# Side-chain swaps in a nanobody against the quinol monooxygenase YgiN

The site on YgiN from Oryzihumus posed a mixed chemical problem. Its helical stretch and adjoining loop placed methionines, prolines and other nonpolar residues among acidic and polar ones, so a nanobody had to cover greasy surface while accommodating groups that prefer water. All structures and effects on binding below were computed from predicted interfaces, and none was measured.

Target sequence: MTVLVEMDMPMPRELIEALGDKMGVHTKAPEGLVSHVLSETGEGCHVMDIWDSPEMFERFRDSELVPQMMSFLQERGMTPPEHLPDPKYTPVYDLVRGS

Starting nanobody: QVQLQESGGGLVQAGGSLRLSCAASGNINSISLFGWYRQAPGKEREFVAGITYGRSTTYADSVKGRFTISRDNAKNTVYLQMNSLKPEDTAVYYCAVIVVRYGRPVRLTQYWGQGTQVTVSS

Folding the sequences together gives this model.
Amino acid sequence: MTVLVEMDMPMPRELIEALGDKMGVHTKAPEGLVSHVLSETGEGCHVMDIWDSPEMFERFRDSELVPQMMSFLQERGMTPPEHLPDPKYTPVYDLVRGS
Amino acid sequence: QVQLQESGGGLVQAGGSLRLSCAASGNINSISLFGWYRQAPGKEREFVAGITYGRSTTYADSVKGRFTISRDNAKNTVYLQMNSLKPEDTAVYYCAVIVVRYGRPVRLTQYWGQGTQVTVSS
Repeated sequence: MTVLVEMDMPMPRELIEALGDKMGVHTKAPEGLVSHVLSETGEGCHVMDIWDSPEMFERFRDSELVPQMMSFLQERGMTPPEHLPDPKYTPVYDLVRGS
Repeated sequence: QVQLQESGGGLVQAGGSLRLSCAASGNINSISLFGWYRQAPGKEREFVAGITYGRSTTYADSVKGRFTISRDNAKNTVYLQMNSLKPEDTAVYYCAVIVVRYGRPVRLTQYWGQGTQVTVSS
């Protein structure tokens, strides 16, 4: 079931962009990713993704995002957070791409 | 709970070699990330080398080509082979591991060893 995946990342934009570059997200989209939207907030970034299923997002998170984030933080001497933001899943009933 | 024990430090002449070991006990899983760090007197702790469970490696520029990190997943042990040692490599070397627990939320915990002294004389 196609889902909207939302998370609030309390990381500065520069750090999230550098992690995305390390992972190559703009070169090859992960399997099951329909769209990826990052917006800036006063406290960090808001992620608003559309995925083919929660399971496909979680597979990407567990196999790609988490290992790459840990390596990224280690290289910069940064302490990892005690936990990641929990995603909020909302069913998508209608999706229209603009031209 | 994870405990880390470093060994293999000591005094060595410049140009020499040492091999550090770090044995981990406790709950280590297949996504753990091991690393070596060092801290010289009066300096901040710096990253030296890291290795994933799948043995993908990363090195600080100052040690590339001279140091090699490896791991034995069956023994939960990570190694740092240090060749062509320089006086500038003199530091306390620390082993660290990040352990991931999947769930709601996904949890990350970093554990540190006590450190082992490496001294390189000219």

Residues were numbered sequentially along each chain, without an antibody numbering scheme. Every swap was in the nanobody, and each mutant was built from and compared with the current lead, initially the starting sequence.

## L33F and L108N

L33F with L108N seemed to diminish predicted affinity sharply. L33 in CDR1 had rested against target M70, S71 and Q74. L108 in CDR3 had covered target M70, P80 and P81, its backbone hydrogen-bonded to that of target E82. The mutant could not be placed reliably. Polar asparagine plausibly suited that greasy patch poorly, although the bulkier phenylalanine may have contributed.

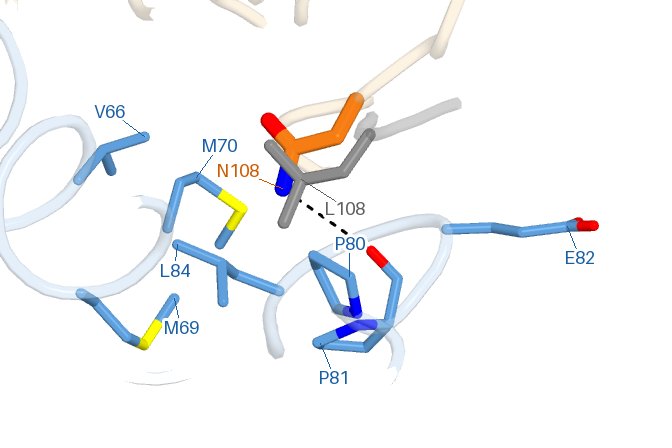
L108N is shown with target M70, P80, P81 and E82, with the old side chain gray, the new one orange and target residues blue. Each close-up shows one of several predicted models, with close polar atoms joined by dashes; the text counts only contacts that most of the models share.

## F34L and Y102V

The model suggested that F34L with Y102V left affinity far lower than before. F34 in CDR1 had hydrogen-bonded to target Q74 through its backbone, while Y102 in CDR3 had leaned on target D62 and bonded to its backbone. Valine lacks a side-chain hydroxyl for such a bond, but no dependable complex emerged to show which swap mattered.

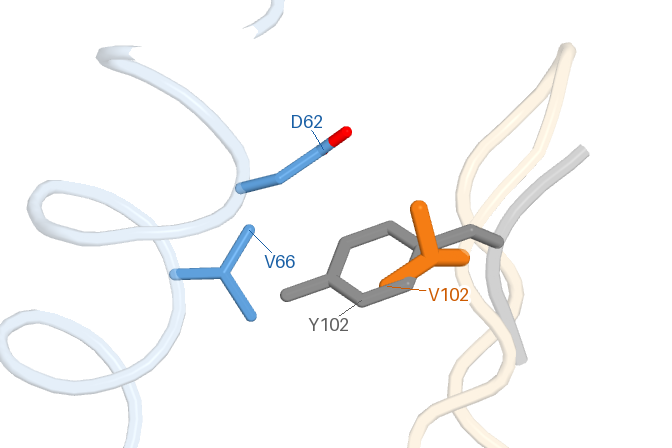
Y102V is shown with target D62 and V66.

## I31N, T52D and R107Y

The I31N, T52D and R107Y variant's predicted engagement with the target intensified. In CDR3, R107 had only brushed target E82 and H83, whereas tyrosine settled against H83, perhaps because its flat ring suited the imidazole. Residue 31 in CDR1 still grazed target M70, and residue 52 in CDR2 still had no lasting contact. The swaps' separate shares were unknown, and all three entered the current lead.

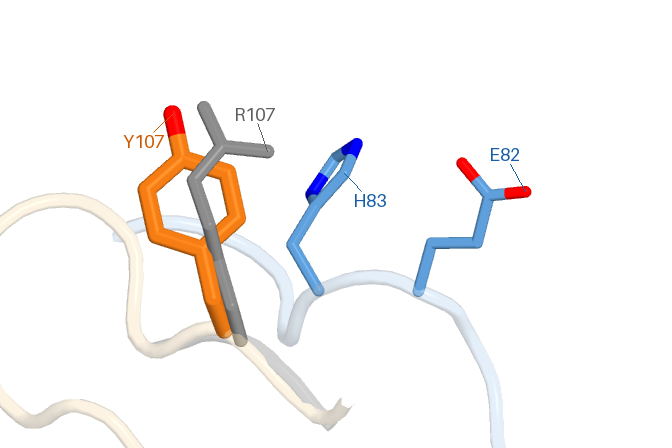
R107Y is shown with target E82 and H83.

## G35W, G50L and I98W

G35W, G50L and I98W together seemed to cut predicted affinity severely. G35 in CDR1 and G50 in CDR2 had lain just within reach of target Q74, and I98 in CDR3 had sat against target M70 and P80. No trustworthy binding arrangement was found. Adding so much bulk may have crowded the target helix or disturbed the nanobody itself.

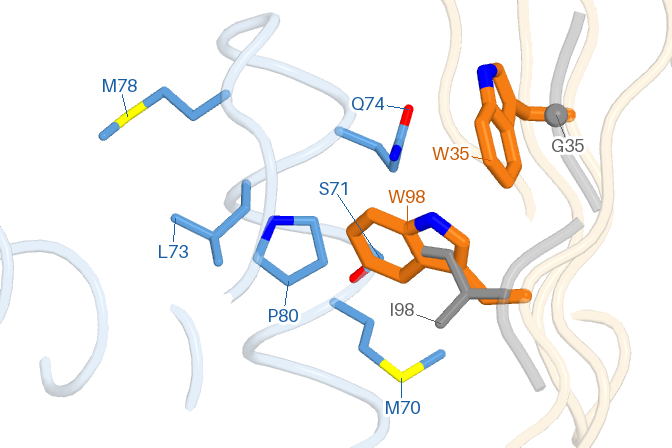
I98W and G35W are shown with target M70, Q74 and P80.

## L33H, Y102R and L108M

The model suggested that L33H, Y102R and L108M left affinity lower than before. H33 kept target M70 but exchanged Q74 for P67. R102 stayed against target D62, losing tyrosine's hydrogen bond and its contact with target V66. M108 retained the backbone pairing and additionally reached target M69, P80 and H83, but the flexible methionine's wider spread did not make the combination an improvement.

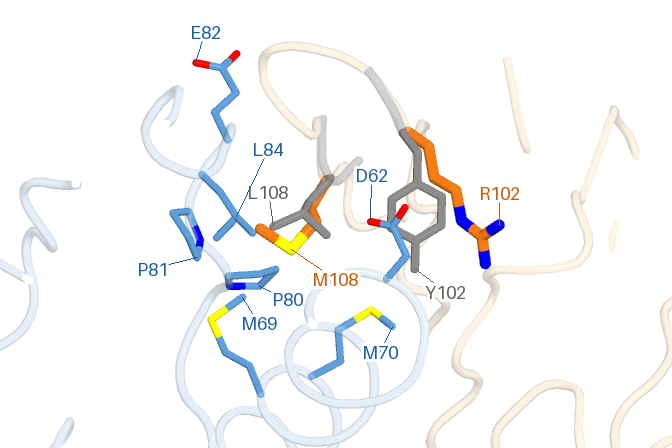
L108M and Y102R are shown with target D62, M69, M70, P80 and P81.

## G50S, Y102W and R104K

The G50S, Y102W and R104K variant's predicted engagement faded markedly. S50, like glycine, scarcely met target Q74. W102 covered target D62 and V66 without tyrosine's hydrogen bond, and K104 in CDR3 lay against target D86, which arginine had only skimmed. Nanobody F34 lost its bond to target Q74 as framework Y37 gained one to that residue's backbone, and nanobody V106 left target R61. These scattered changes hinted at a shifted fit.

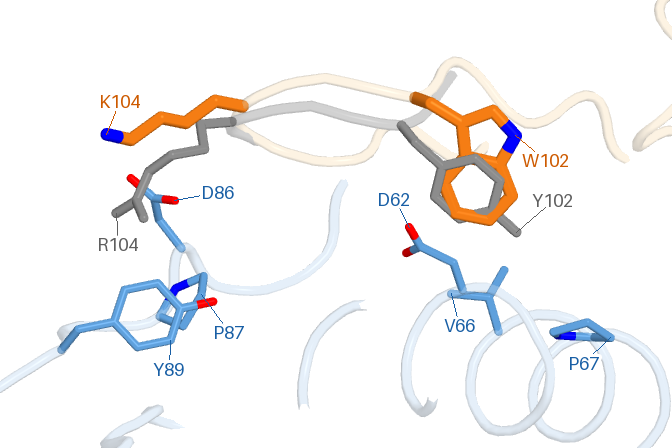
Y102W and R104K are shown with target D62, V66 and D86.

## T58K and Y102K

T58K with Y102K seemed to leave predicted affinity intact. In CDR2, T58 had touched target E75 and hydrogen-bonded to target S71. Lysine replaced that bond with a salt bridge to E75, but also approached the like charge of target K22. K102 kept only its contact with target D62. Gains and losses may have cancelled, and the current lead was retained.

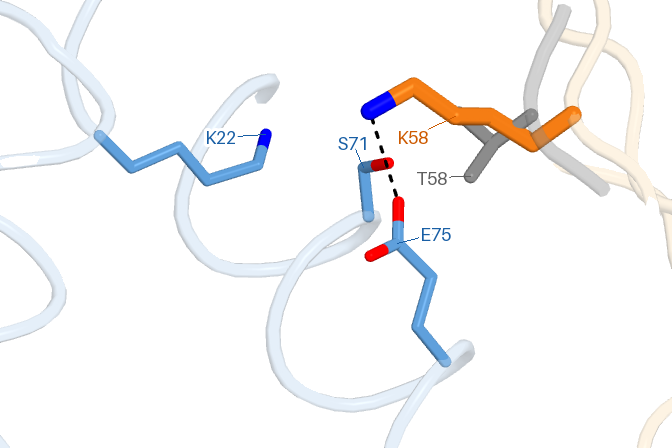
T58K is shown with target K22, S71 and E75.

## G50Y, Y102K and Q110L

The model suggested that G50Y, Y102K and Q110L lowered affinity. Y50 spread over target M70, S71 and Q74. K102 again lacked tyrosine's hydrogen bond, and L110 in CDR3 lost glutamine's faint contact with target T79 and P80. Nanobody Y37 and Y53 formed new hydrogen bonds, but L33 and F34 let go of target Q74, and V100 of target M70. The added ring may have displaced existing contacts.

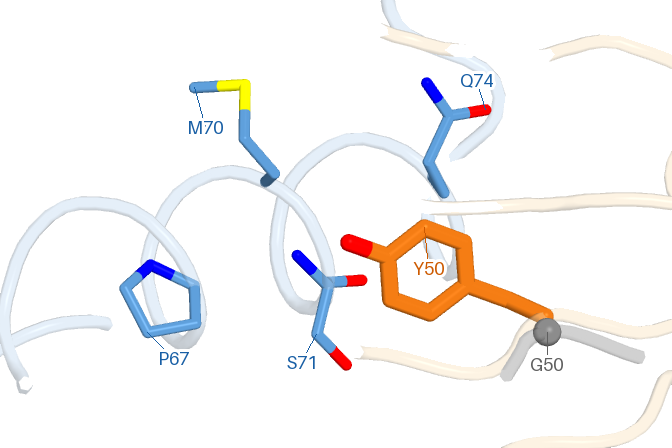
G50Y is shown with target M70, S71 and Q74.

## P105H and V106Q

The P105H and V106Q variant's predicted engagement fell steeply. In CDR3, P105 had rested on target H83, while V106 had nestled against target R61 and L84 and paired with the L84 backbone. The complex could no longer be modelled convincingly. Valine favors an extended backbone and offers compact nonpolar surface, so glutamine may have served less well, though it was not tested alone.

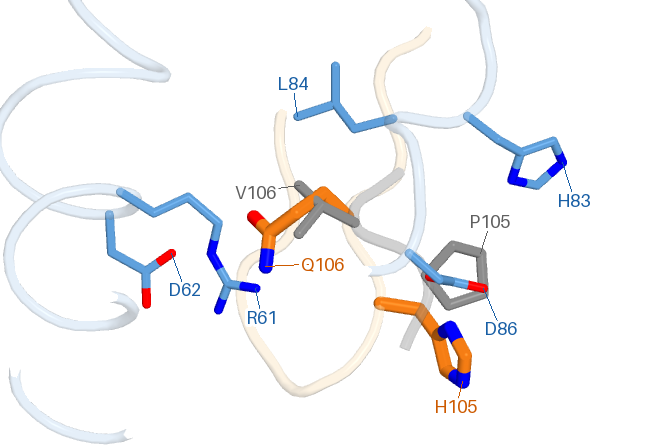
V106Q and P105H are shown with target R61, H83 and L84.

## N31L and G50T

N31L with G50T seemed to diminish predicted affinity greatly. L31 lost asparagine's marginal contact with target M70. T50 pressed against target Q74, as nanobody I98 now did too, while the F34 backbone bond to Q74 disappeared. That bond had also vanished in the mutants carrying serine or tyrosine at position 50, suggesting that it was sensitive to its surroundings.

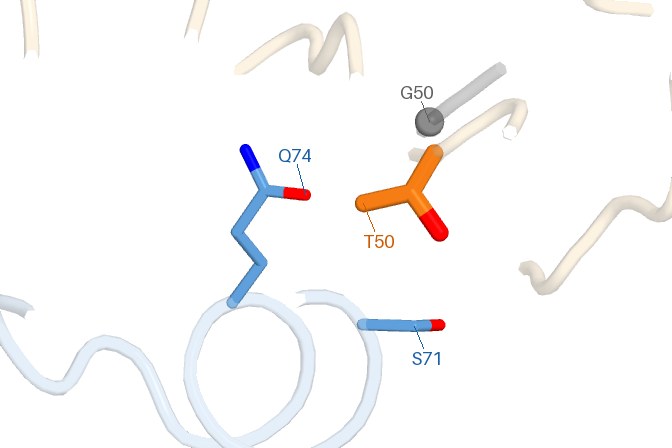
G50T is shown with target S71 and Q74.

## N31Y and Q110V

The model suggested that N31Y with Q110V left affinity lower than before. Y31 remained at the fringe of target M70, so its ring gained little. V110 lay against target P80, which glutamine had only grazed in the current lead. Valine against proline is a reasonable nonpolar match, and the contacts did not explain the decline.

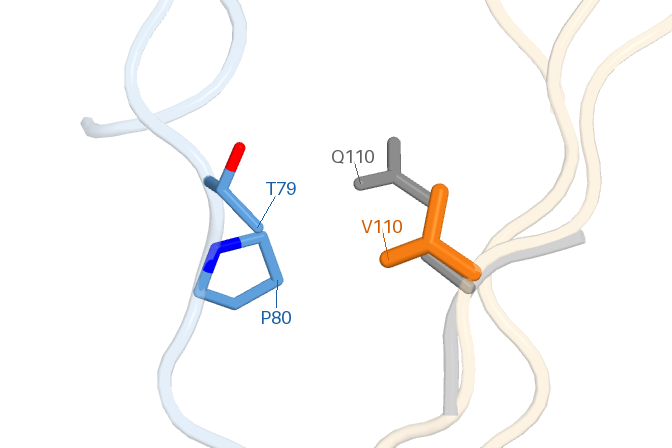
Q110V is shown with target T79 and P80.

## G50L and G103R

The G50L and G103R variant's predicted engagement dropped heavily, and its placement on the target was uncertain. G50 had been close to target Q74, and G103 in CDR3 close to target R61. Leucine may have fitted badly beside the helix, while arginine could have repelled R61 or restricted a turn that relied on glycine's flexibility.

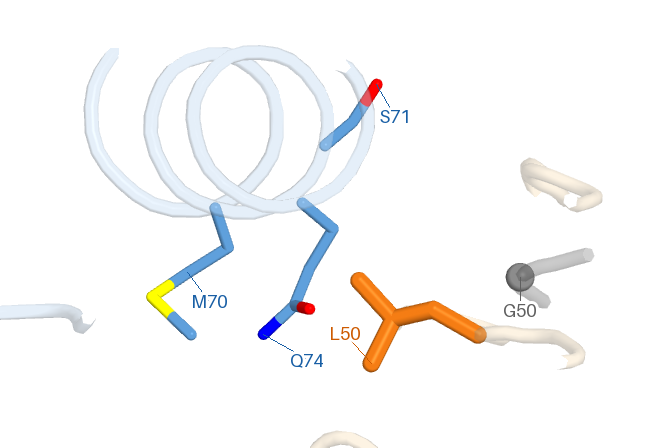
G50L is shown with target M70, S71 and Q74.

## P105T and Q110W

P105T with Q110W seemed to reduce predicted affinity. T105 kept proline's contact with target H83 and added a hydrogen bond to target D86, and W110 covered target T79 and P80. Nanobody V106 gained target V66, but I98 lost target P80 and L108 lost target P81. The large indole may have pushed its neighbors off these prolines.

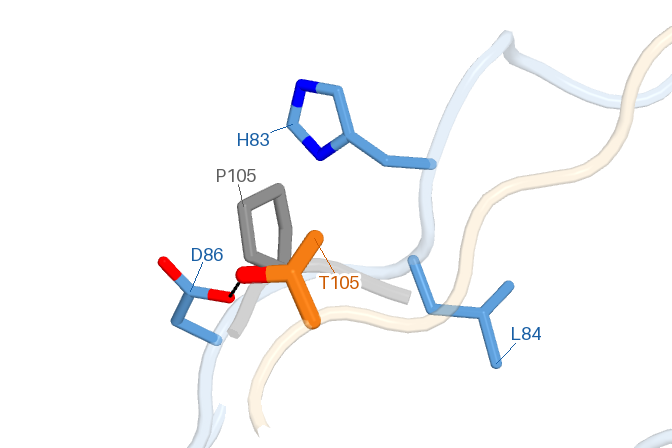
P105T is shown with target H83, L84 and D86.

## G50Q and T58A

The model suggested that G50Q with T58A left affinity about where it was. Q50 hydrogen-bonded to target S71, Q74 and E75, while A58 gave up threonine's bond to S71 and hardly reached E75. Nanobody Y37 and I98 gained target Q74, L108 traded target P81 for M69, and the F34 bond survived. The flexible amide may have taken over threonine's polar role. Neither swap was kept.

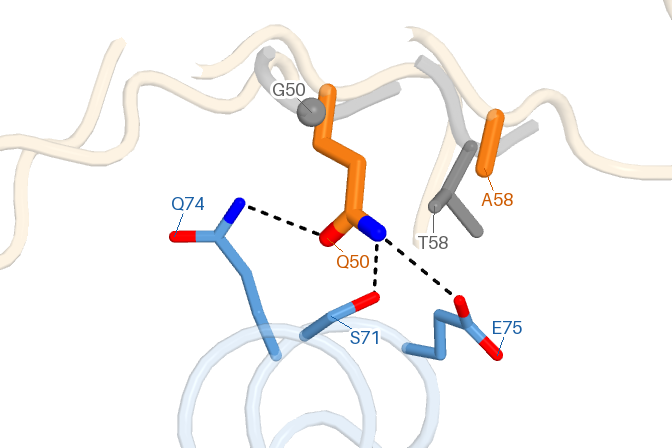
G50Q and T58A are shown with target S71, Q74 and E75.

## T58R and Y102L

The T58R and Y102L variant's predicted engagement strengthened. R58 lay along target S71 and E75 and hydrogen-bonded to Q74, in place of threonine's bond to S71. L102 stayed against target D62 without tyrosine's hydrogen bond or V66 contact, and nanobody V100 lost target M70. Arginine's reach and hydrogen-bond donors plausibly suited this polar face, though its effect was not isolated. Both swaps joined the current lead.

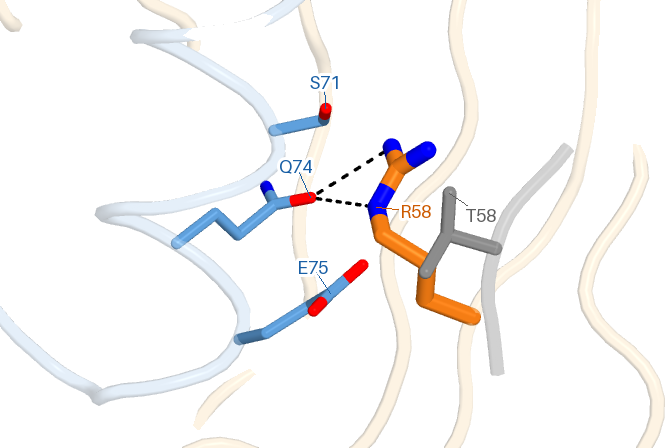
T58R is shown with target S71, Q74 and E75.

## T57S and P105R

T57S with P105R seemed to enhance predicted affinity. Residue 57 in CDR2 had no persistent target contact before or after. R105 preserved the contact with target H83 and added a salt bridge to target D86, while nanobody R104 lost its salt bridge to target E58 and its contact with target Y89. The new charge pair offered the likeliest explanation, and both swaps were carried forward.

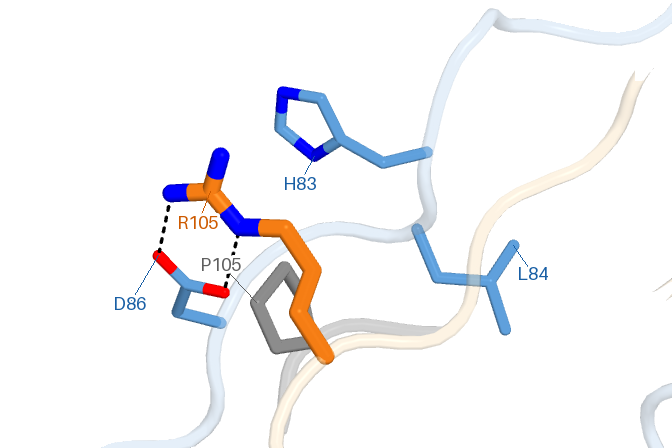
P105R is shown with target H83, L84 and D86.

## R58T and L102P

The model suggested that R58T with L102P weakened affinity. In the current lead, R58 had touched target S71, hydrogen-bonded to Q74 and formed a salt bridge with E75, whereas threonine merely rested against E75. P102 largely withdrew from target D62. The result was consistent with a useful arginine, although proline may also have constrained CDR3.

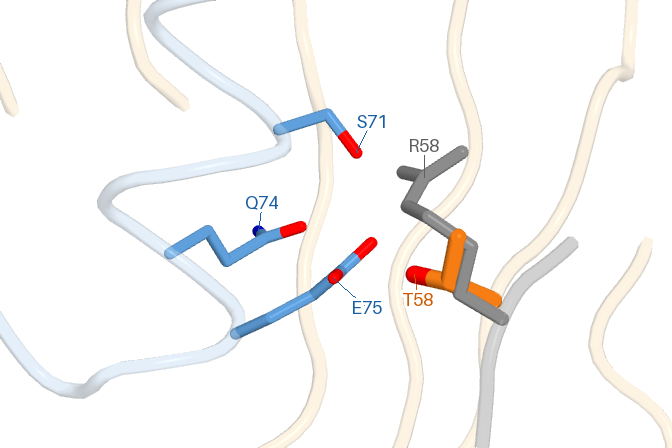
R58T is shown with target S71, Q74 and E75.

## L33V and V106S

The L33V and V106S variant's predicted engagement faded substantially. The shorter V33 held target M70 but lost S71 and Q74. S106 kept its contact and backbone pairing with target L84 but lost target R61. Nanobody Y37 gained a bond to the target Q74 backbone. The loss of nonpolar bulk at both positions probably outweighed it.

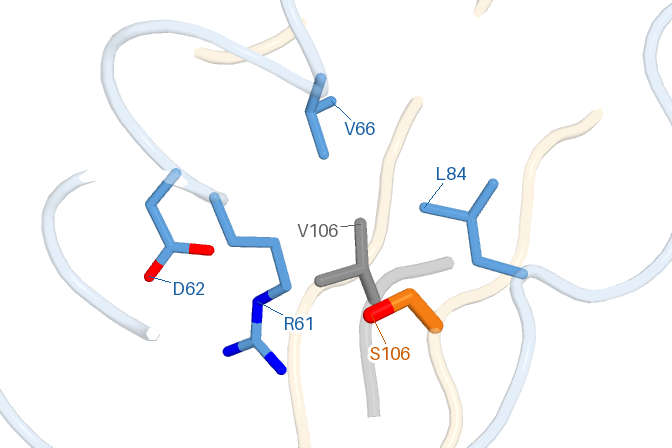
V106S is shown with target R61, D62, V66 and L84.

## The resulting design and what the target favored

The best design carried I31N, T52D, T57S, T58R, Y102L, P105R and R107Y. Its interface was modelled with confidence, and its predicted binding was far better than that of the start.

Final nanobody: QVQLQESGGGLVQAGGSLRLSCAASGNINSNSLFGWYRQAPGKEREFVAGIDYGRSSRYADSVKGRFTISRDNAKNTVYLQMNSLKPEDTAVYYCAVIVVRLGRRVYLTQYWGQGTQVTVSS

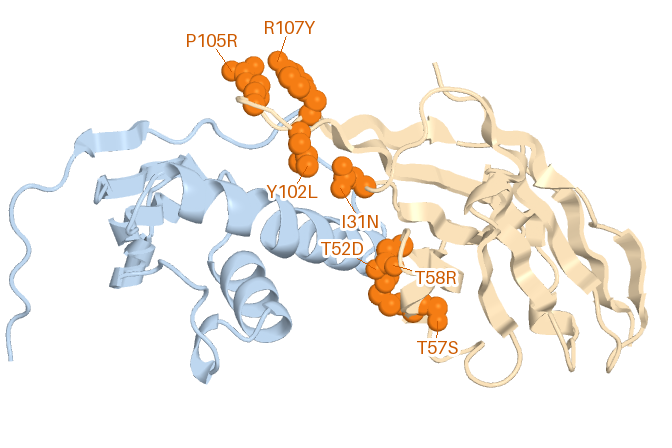
The whole final complex is shown with the target pale blue, the nanobody pale orange and side chains that differ from the start as orange spheres.

The predictions favored a nonpolar center, with nanobody L33, I98 and L108 around target M70, V100 against target V66, and V106 against target R61 and L84. Backbone hydrogen bonds joined nanobody F34, G103, V106 and L108 to target Q74, R61, L84 and E82, respectively. At the edges, the favored design had arginine at nanobody position 58 for target Q74 and E75, arginine at 105 for target D86, and tyrosine at 107 for target H83. Leucine sufficed at 102.

Because swaps came in groups, the cautions remained inferences. The predictions argued against changing the size or polarity of the central aliphatic residues, replacing Q110 with a hydrophobic residue, or losing the F34 backbone bond. Position 50 was safest as glycine, with glutamine tolerated alongside T58A. Added contacts were best avoided where they came at the expense of the existing fit around target M70, Q74 and P80.